# Fitting a minibinder to a bacterial threonylcarbamoyladenine synthase

A binder at this site on bacterial N(6)-L-threonylcarbamoyladenine synthase must cover a chemically mixed surface. Leucines and a phenylalanine lie among small polar groups and charged side chains, so burying the greasy parts risks stripping water from their neighbours.

Target sequence: MILGIDTSTTIASVALVERGQIICEESAPDLGPNGSRAPAARANHAEIVLLLIDKLLGSASLALADVSAFAVTIGPGSFTGLRIGLSTAKGLTFGVDVPVVGIPTLLALAARVNDHQGLICPLLDARKREVYAALFRRTAGGVERISDDVVATPDRVVESVRAAAGAAACLFIFGDGARVYKNVIEEGLGDLALFASDDSYPSTASAAARLGEQKILGGEREAAGSLAPVYLRPSEAELKRRA

Starting minibinder, 64 residues in three helices: DEEEEIEEMLADFREFLRRLRALARSGDDDVWPEIVRRLSAFIEFFLRHGDSFDEFLDIFDELL

Predicted complex (target, then binder):
């Protein structure tokens, strides 16, 4: 039983996966500064994630002790969200020998796609009219990384996709608020841009748990203490220190 | 002052983890509600004091 945690976007998700099968998933309302649903203003954001995990385990009639491994997304994404997800995983596994596996967020987003063979480009809003992006290729054998994670303008992403795709189409999947850039991508790529359906794929936490299960079966293990978030953009606090 | 408050909270967190590790080794099943309540409070504190968040994360490694 693998527990997946994704807090790298404004919608937190948690999931239980066993032998590649999604047992259950839970998600929280938007916790970000934009589009806030007000109930989050009264709640501890870390408490919300822990309550989601409690709800998830309860819906499966499981206790925390029934979880044999954790998979947590490590970024890029929400600076605050990444800190919550990683510290929750570290706290829940402290003092016990339960594997914790870090999953790149853009890989987890791409791995949600189950109805396209070929190029996949996940996008996350990175503020300042930029996105976090990477290129992947889905084959019958799974999802393979083609490029590093980058912070770039949507126009630069279009250029990268055009260079990699030739005449082949690329499927774009939007995480977080990145859908606002759909028109820029359509203008740049025309019929070569395909767009994922918003509502039929597994959660990012489910994809992370499946990827984590595969990594564990392949003999990969990380102690919870060695995990660190991936930050592609300095935090506001770091920018103030540099100024 | 804020630096004193942060240092006190780091010390409290170390003590919490030492207690948690001792309880986990004893096999006591009652630790889960305290983990949920106390862990969320520590995480929220260090999110508000972001300059010390990496030090907070490092304490997990320190005490393993």
């Amino acid at each position: 039983m693998i527990l997946g945690i994704d807090t790298s976007t404004t919608i937190a998700s948690v999931a239980l996966v066993e032998r590649g099968q999604i047992i259950c998933e839970e998600s929280a309302p938007d916790l970000g500064p934009n589009g806030s649903r007000a109930p989050a203003a009264r709640a501890n954001h870390a408490e919300i994630v822990l309550l989601l995990i409690d709800k998830l385990l309860g819906s499966a009639s499981l206790a925390l002790a029934d979880v044999s491994a954790f998979a947590v997304t490590i970024g890029p994404g929400s600076f605050t969200g990444l800190r919550i997800g990683l510290s929750t995983a570290k706290g829940l596994t402290f003092g016990v020998d339960v594997p914790v596996v870090g999953i790149p967020t853009l890989l987890a987003l791409a791995a949600r796609v189950n109805d396209h063979q070929g190029l996949i480009c996940p996008l996350l809003d990175a503020r300042k009219r930029e996105v976090y992006a990477a290129l992947f290729r889905r084959t019958a054998g799974g999802v393979e990384r083609i490029s590093d994670d980058v912070v770039a303008t949507p126009d630069r992403v279009v250029e990268s996709v055009r260079a990699a795709a030739g005449a082949a189409a690329c499927l774009f999947i939007f995480g977080d608020g990145a859908r606002v850039y759909k028109n820029v991508i359509e203008e740049g790529l025309g019929d070569l841009a395909l767009f994922a359906s918003d509502d039929s794929y597994p959660s990012t936490a489910s994809a992370a748990a499946r990827l984590g299960e595969q990594k564990i079966l392949g003999g990969e293990r990380e102690a919870a203490g060695s995990l660190a978030p991936v930050y592609l953009r300095p935090s506001e606090a770091e920018l103030k220190r540099r100024a | 002052d804020e630096e004193e408050e942060i240092e006190e909270m780091l010390a409290d967190f170390r003590e919490f983890l030492r207690r948690l590790r001792a309880l986990a080794r004893s096999g006591d099943d009652d630790v889960w509600p305290e983990i949920v309540r106390r862990l969320s409070a520590f995480i929220e504190f260090f999110l508000r004091h972001g300059d010390s968040f990496d030090e907070f994360l490092d304490i997990f490694d320190e005490l393993l």

All structures are modelled, and each mutation's effect is computed rather than measured. Each mutant is compared with the parent sequence, the best design so far, which changes only where stated.

## F60I

Binder F60, in helix 3, lies against target K90 and G91. The isoleucine mutant ranks lower. I60 keeps K90 but loses G91, suggesting that a broad ring covers the surface over this glycine better than a shorter, branched chain.

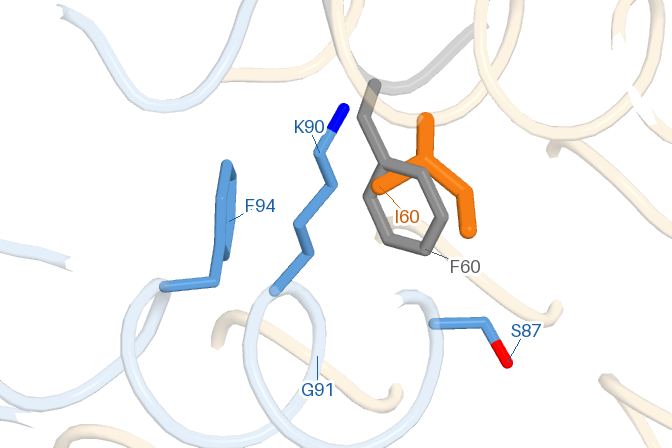
F60I near target S87, K90, G91 and F94, with the old side chain gray, the new one orange and target residues blue. Throughout, dashed lines are the polar contacts of just the one model drawn; some don't hold up in repeat predictions, and the text doesn't count them.

## W32I, L39Y and G50E

In helix 2, binder W32 contacts target L64 and L92, and binder L39 covers target G91. Binder G50 grazes target R83. Together, the mutations are predicted to be deleterious. Y39 hydrogen-bonds to the target S87 backbone and E50 forms a salt bridge with R83, while I32 trades target L92 for D54. The added polar bonds may not repay the altered packing.

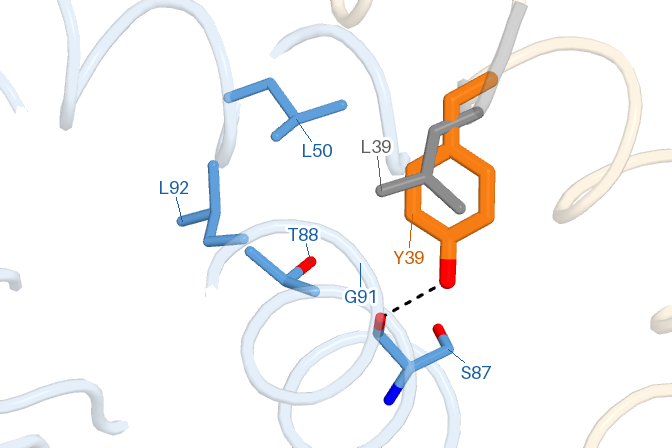
L39Y beside target S87, G91 and L92.

## E44T

Binder E44, in helix 2, touches target N44 and H45 and hydrogen-bonds to the A46 backbone. Threonine is predicted to be neutral. It contacts only target A43, so the original hydrogen bond probably contributes little.

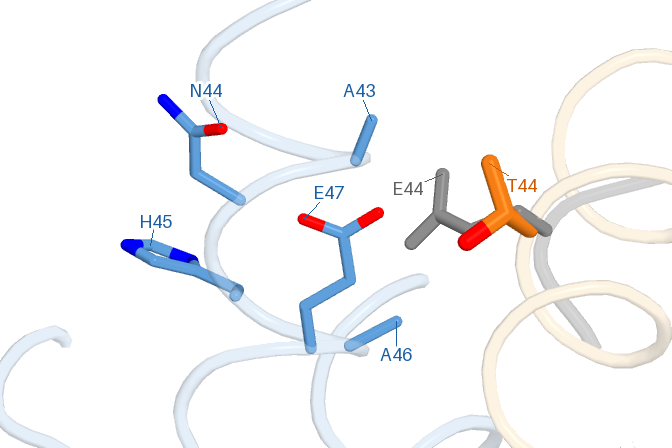
E44T alongside target residues A43 to E47.

## F56T

Binder F56 rests on target S87 from helix 3. This mutant is predicted to bind more weakly. T56 makes no lasting target contact, and contacts shift in the other two helices, so the ring may also help organize the binder's core.

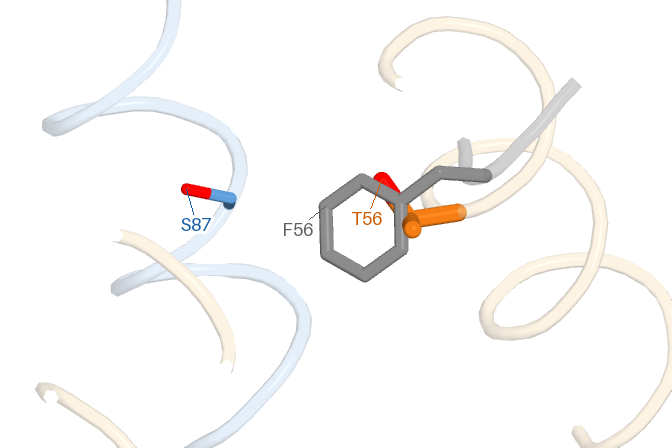
F56T near target S87.

## L64Q

The binder's last residue, L64, sits against F94 in a target loop. Glutamine ranks higher, and L64Q enters the parent sequence. Q64 still touches F94 and adds a hydrogen bond to the target G95 backbone. Its methylene groups and polar tip plausibly suit a spot where a ring adjoins accessible backbone.

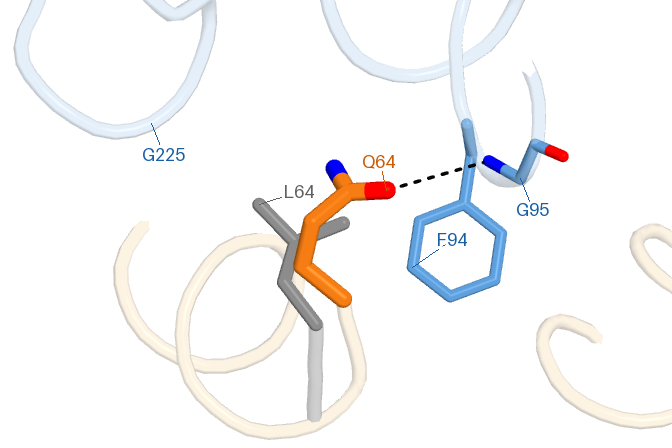
L64Q with target F94, G95 and G225.

## L17Y, F53Y and L63Y

Binder L17, in helix 1, and L63, in helix 3, both touch target F94, while binder F53 meets target R83. Weaker binding is predicted for the three tyrosines. Y17 hydrogen-bonds to the target backbone at K90, G91 and F94, and Y53 to target R83 and S87, but Y63 loses steady contact. The new bonds may merely replace bonds to water, leaving lost packing uncompensated.

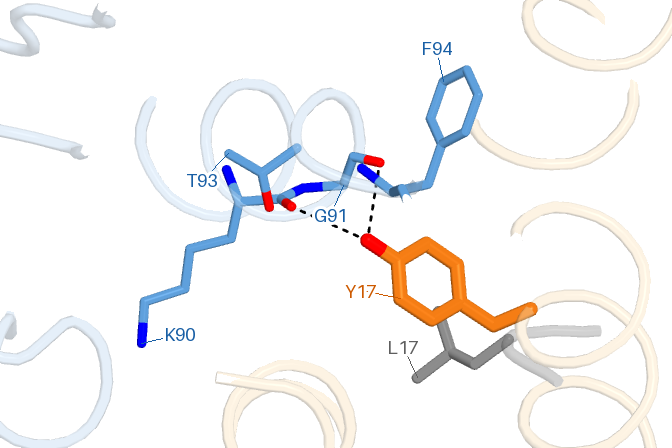
L17Y near target K90, G91 and F94.

## L17I, L47A and D51I

Binder L17 contacts target F94, L47 in helix 2 nestles among target T80, R83 and I84, and D51 in helix 3 pairs with target R241. The mutant ranks far lower. No reliable bound arrangement emerges, so contacts cannot explain the result. Shrinking L47 and removing a salt bridge are both plausible costs.

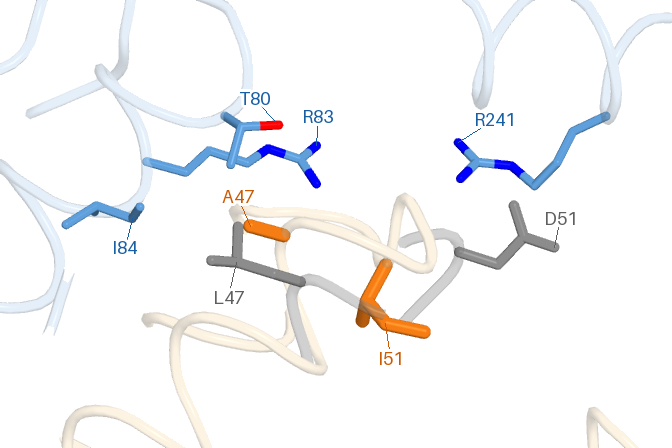
L47A and D51I with target T80, R83, I84 and R241.

## L20F

In the parent sequence, helix 1 residue L20 only brushes target G91 and F94. Phenylalanine is predicted to be deleterious, although it makes fuller contact with F94. The contacts do not explain the drop.

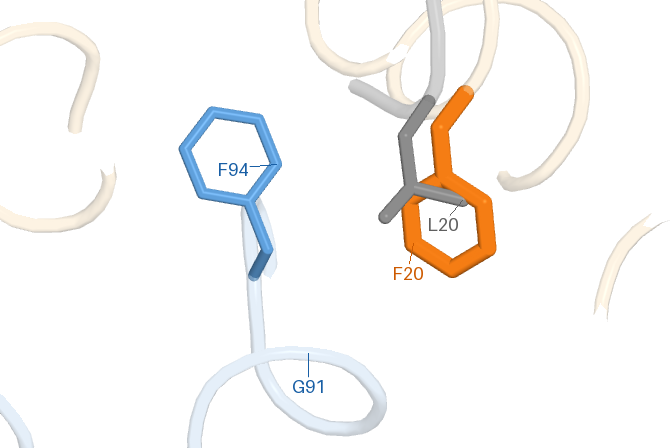
L20F beside target G91 and F94.

## G50S, F56M and F60I

Along binder helix 3, G50 grazes target R83, F56 touches target S87, and F60 covers target K90 and G91. This combination ranks lower. S50 and M56 make only glancing contacts, and I60 again misses G91. That fits the earlier costs of replacing either ring, though the individual effects are not separated here.

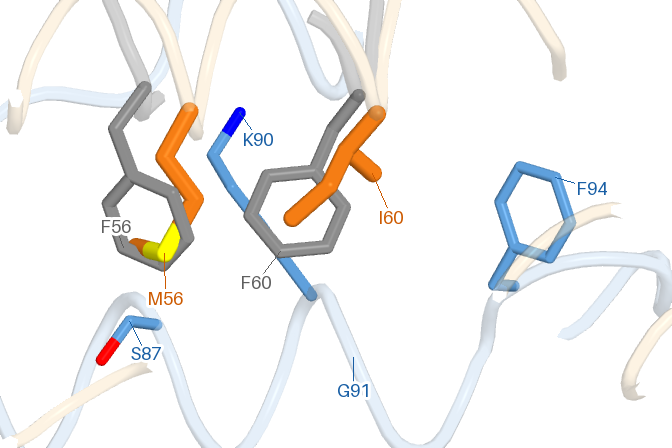
F60I and F56M near target S87, K90 and G91.

## D58E

Binder D58, in helix 3, has no persistent target contact. Glutamate leaves the ranking about the same. E58 also stays clear of the target and preserves the charge, which probably explains the indifference.

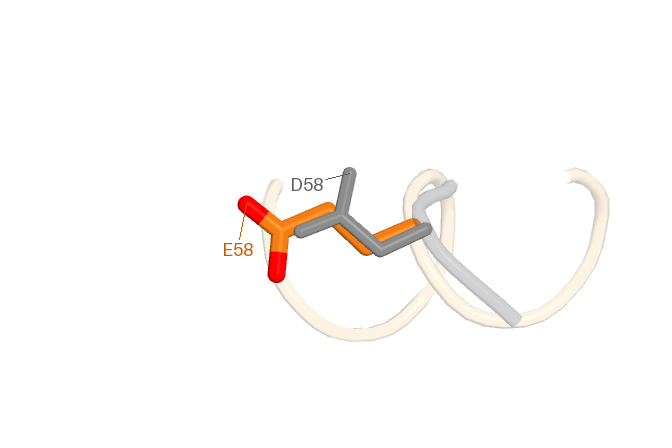
D58E, with no target residue close enough to draw.

## W32M, E44N and L57F

Binder W32 now touches target I53, D54, L64 and L92, with a hydrogen bond to D54. Binder E44 skims target N44, H45 and A46, and binder L57 contacts target S87 and K90. The mutant is predicted to bind more tightly, and all three mutations join L64Q in the parent sequence.

M32 keeps target D54 and L64, while binder I35 picks up target L92. Binder N44 remains peripheral, and F57 lies against target L86 and K90. A flexible methionine may let helix 2 settle, and the new ring may cover the lysine's hydrocarbon stem well, but no single mutation can take the credit.

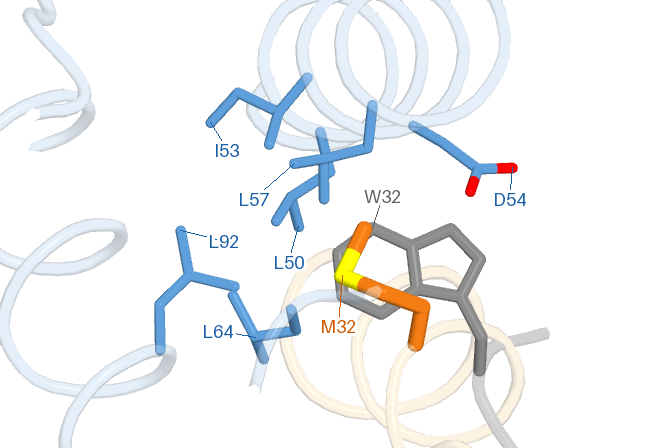
W32M among target I53, D54, L64 and L92.

## M32F, L39H and N44T

Binder M32 meets target D54 and L64, binder L39 spans target L50 and G91, and binder N44 lightly touches target H45 to E47. Much weaker binding is predicted. F32 reaches more of the hydrophobic patch and T44 stays marginal, while H39 gives up L50 and hydrogen-bonds to the target S87 backbone. As with Y39, a polar ring may fit poorly here, though neither mutation is tested alone.

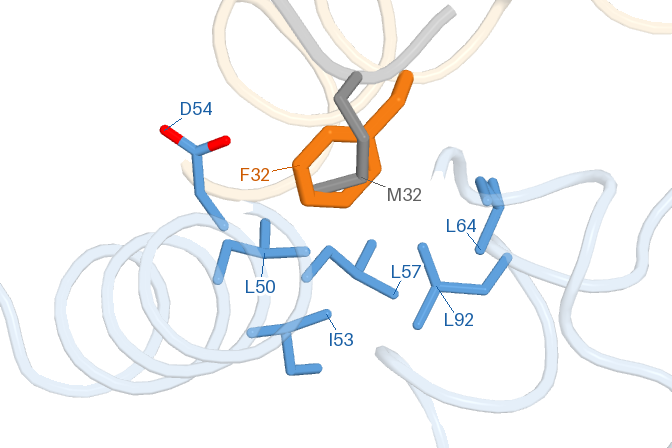
M32F among target I53, D54, L64 and L92.

## L47Q, F60Q and D61Y

Binder L47 contacts target T80, R83 and I84, and F60 covers target S87, K90 and G91. Binder D61 forms a salt bridge with that lysine and touches target G225. These mutations are predicted to be strongly deleterious. Q47 bonds to the T80 backbone but loses I84, Q60 touches only target K90 and F94, and Y61 makes little contact. Losing nonpolar packing and a charge pair together probably accounts for the decline.

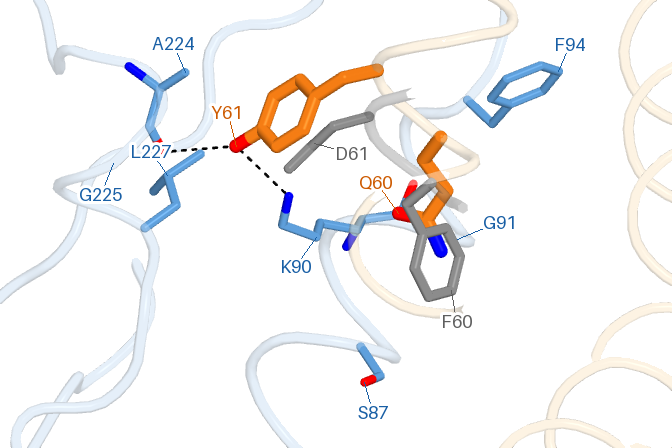
F60Q and D61Y near target K90, G91, F94 and G225.

## L20S, S40K and F53K

Binder L20 brushes target G91 and F94, S40 in helix 2 sits against target A46 and E47, and F53 leans on target R83. The ranking falls sharply, and the complex is too uncertain to assign contacts. Lysine might be too large at position 40 or repel R83 from position 53, while S20 might loosen the binder's core.

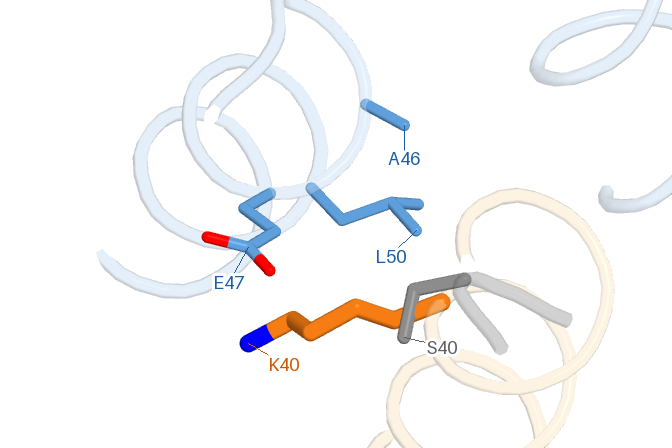
S40K beside target A46, E47 and L50.

## M32W, N44E and Q64L

Binder M32 touches target D54 and L64, binder N44 skims target H45 to E47, and binder Q64 rests on target F94. Restoring their starting identities, which leaves only L57F, ranks lower. W32 regains its wider contacts, E44 meets target N44, and binder L64 keeps F94. However, binder I35 and V36 lose target L92 and L51, respectively. Tryptophan may gain contact at its neighbours' expense, although the glutamine's removal could also explain the result.

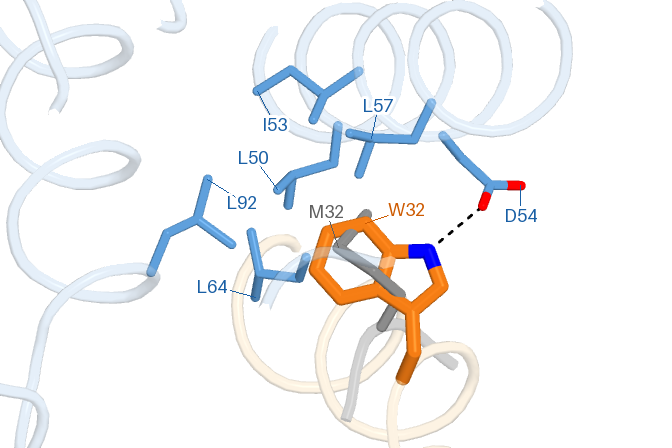
M32W among target I53, D54, L64 and L92.

## What this target wants from a binder

The best design carries W32M, E44N, L57F and L64Q. It ranks far higher than the start, with a confidently modelled interface.

Final sequence: DEEEEIEEMLADFREFLRRLRALARSGDDDVMPEIVRRLSAFINFFLRHGDSFDEFFDIFDELQ

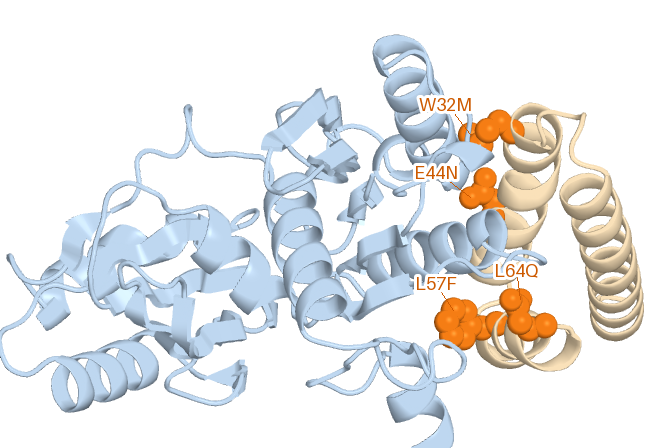
The final complex, with the target pale blue, the binder pale orange and the mutated side chains as orange spheres.

The predictions favor a largely nonpolar face on binder helix 2. I35, V36 and L39 cover the target patch around L50, L51, G91 and L92, while binder I43 and L47 meet target I84. Small S40 fits against target A46 and E47. On helix 3, phenylalanines at 53, 57 and 60 follow the target helix from R83 to G91, with F56 probably supporting the fold and acidic D61 pairing with target K90.

Binder L17, R21, L63 and Q64 surround target F94. Glutamine at 64 is the only gain shown in isolation, although its hydrogen bond does not persist in the final model. M32, N44 and F57 are favored as a set, and positions 44 and 58 appear tolerant of the single polar substitutions tried.

The predictions argue against shrinking the rings at 56 and 60 or placing phenylalanine at 20. Less certainly, because the mutations come in groups, they disfavor polar rings at 39, small or polar residues at 47, and lysines at 40 and 53. Overall, they favor preserving close nonpolar packing over trading it for extra hydrogen bonds.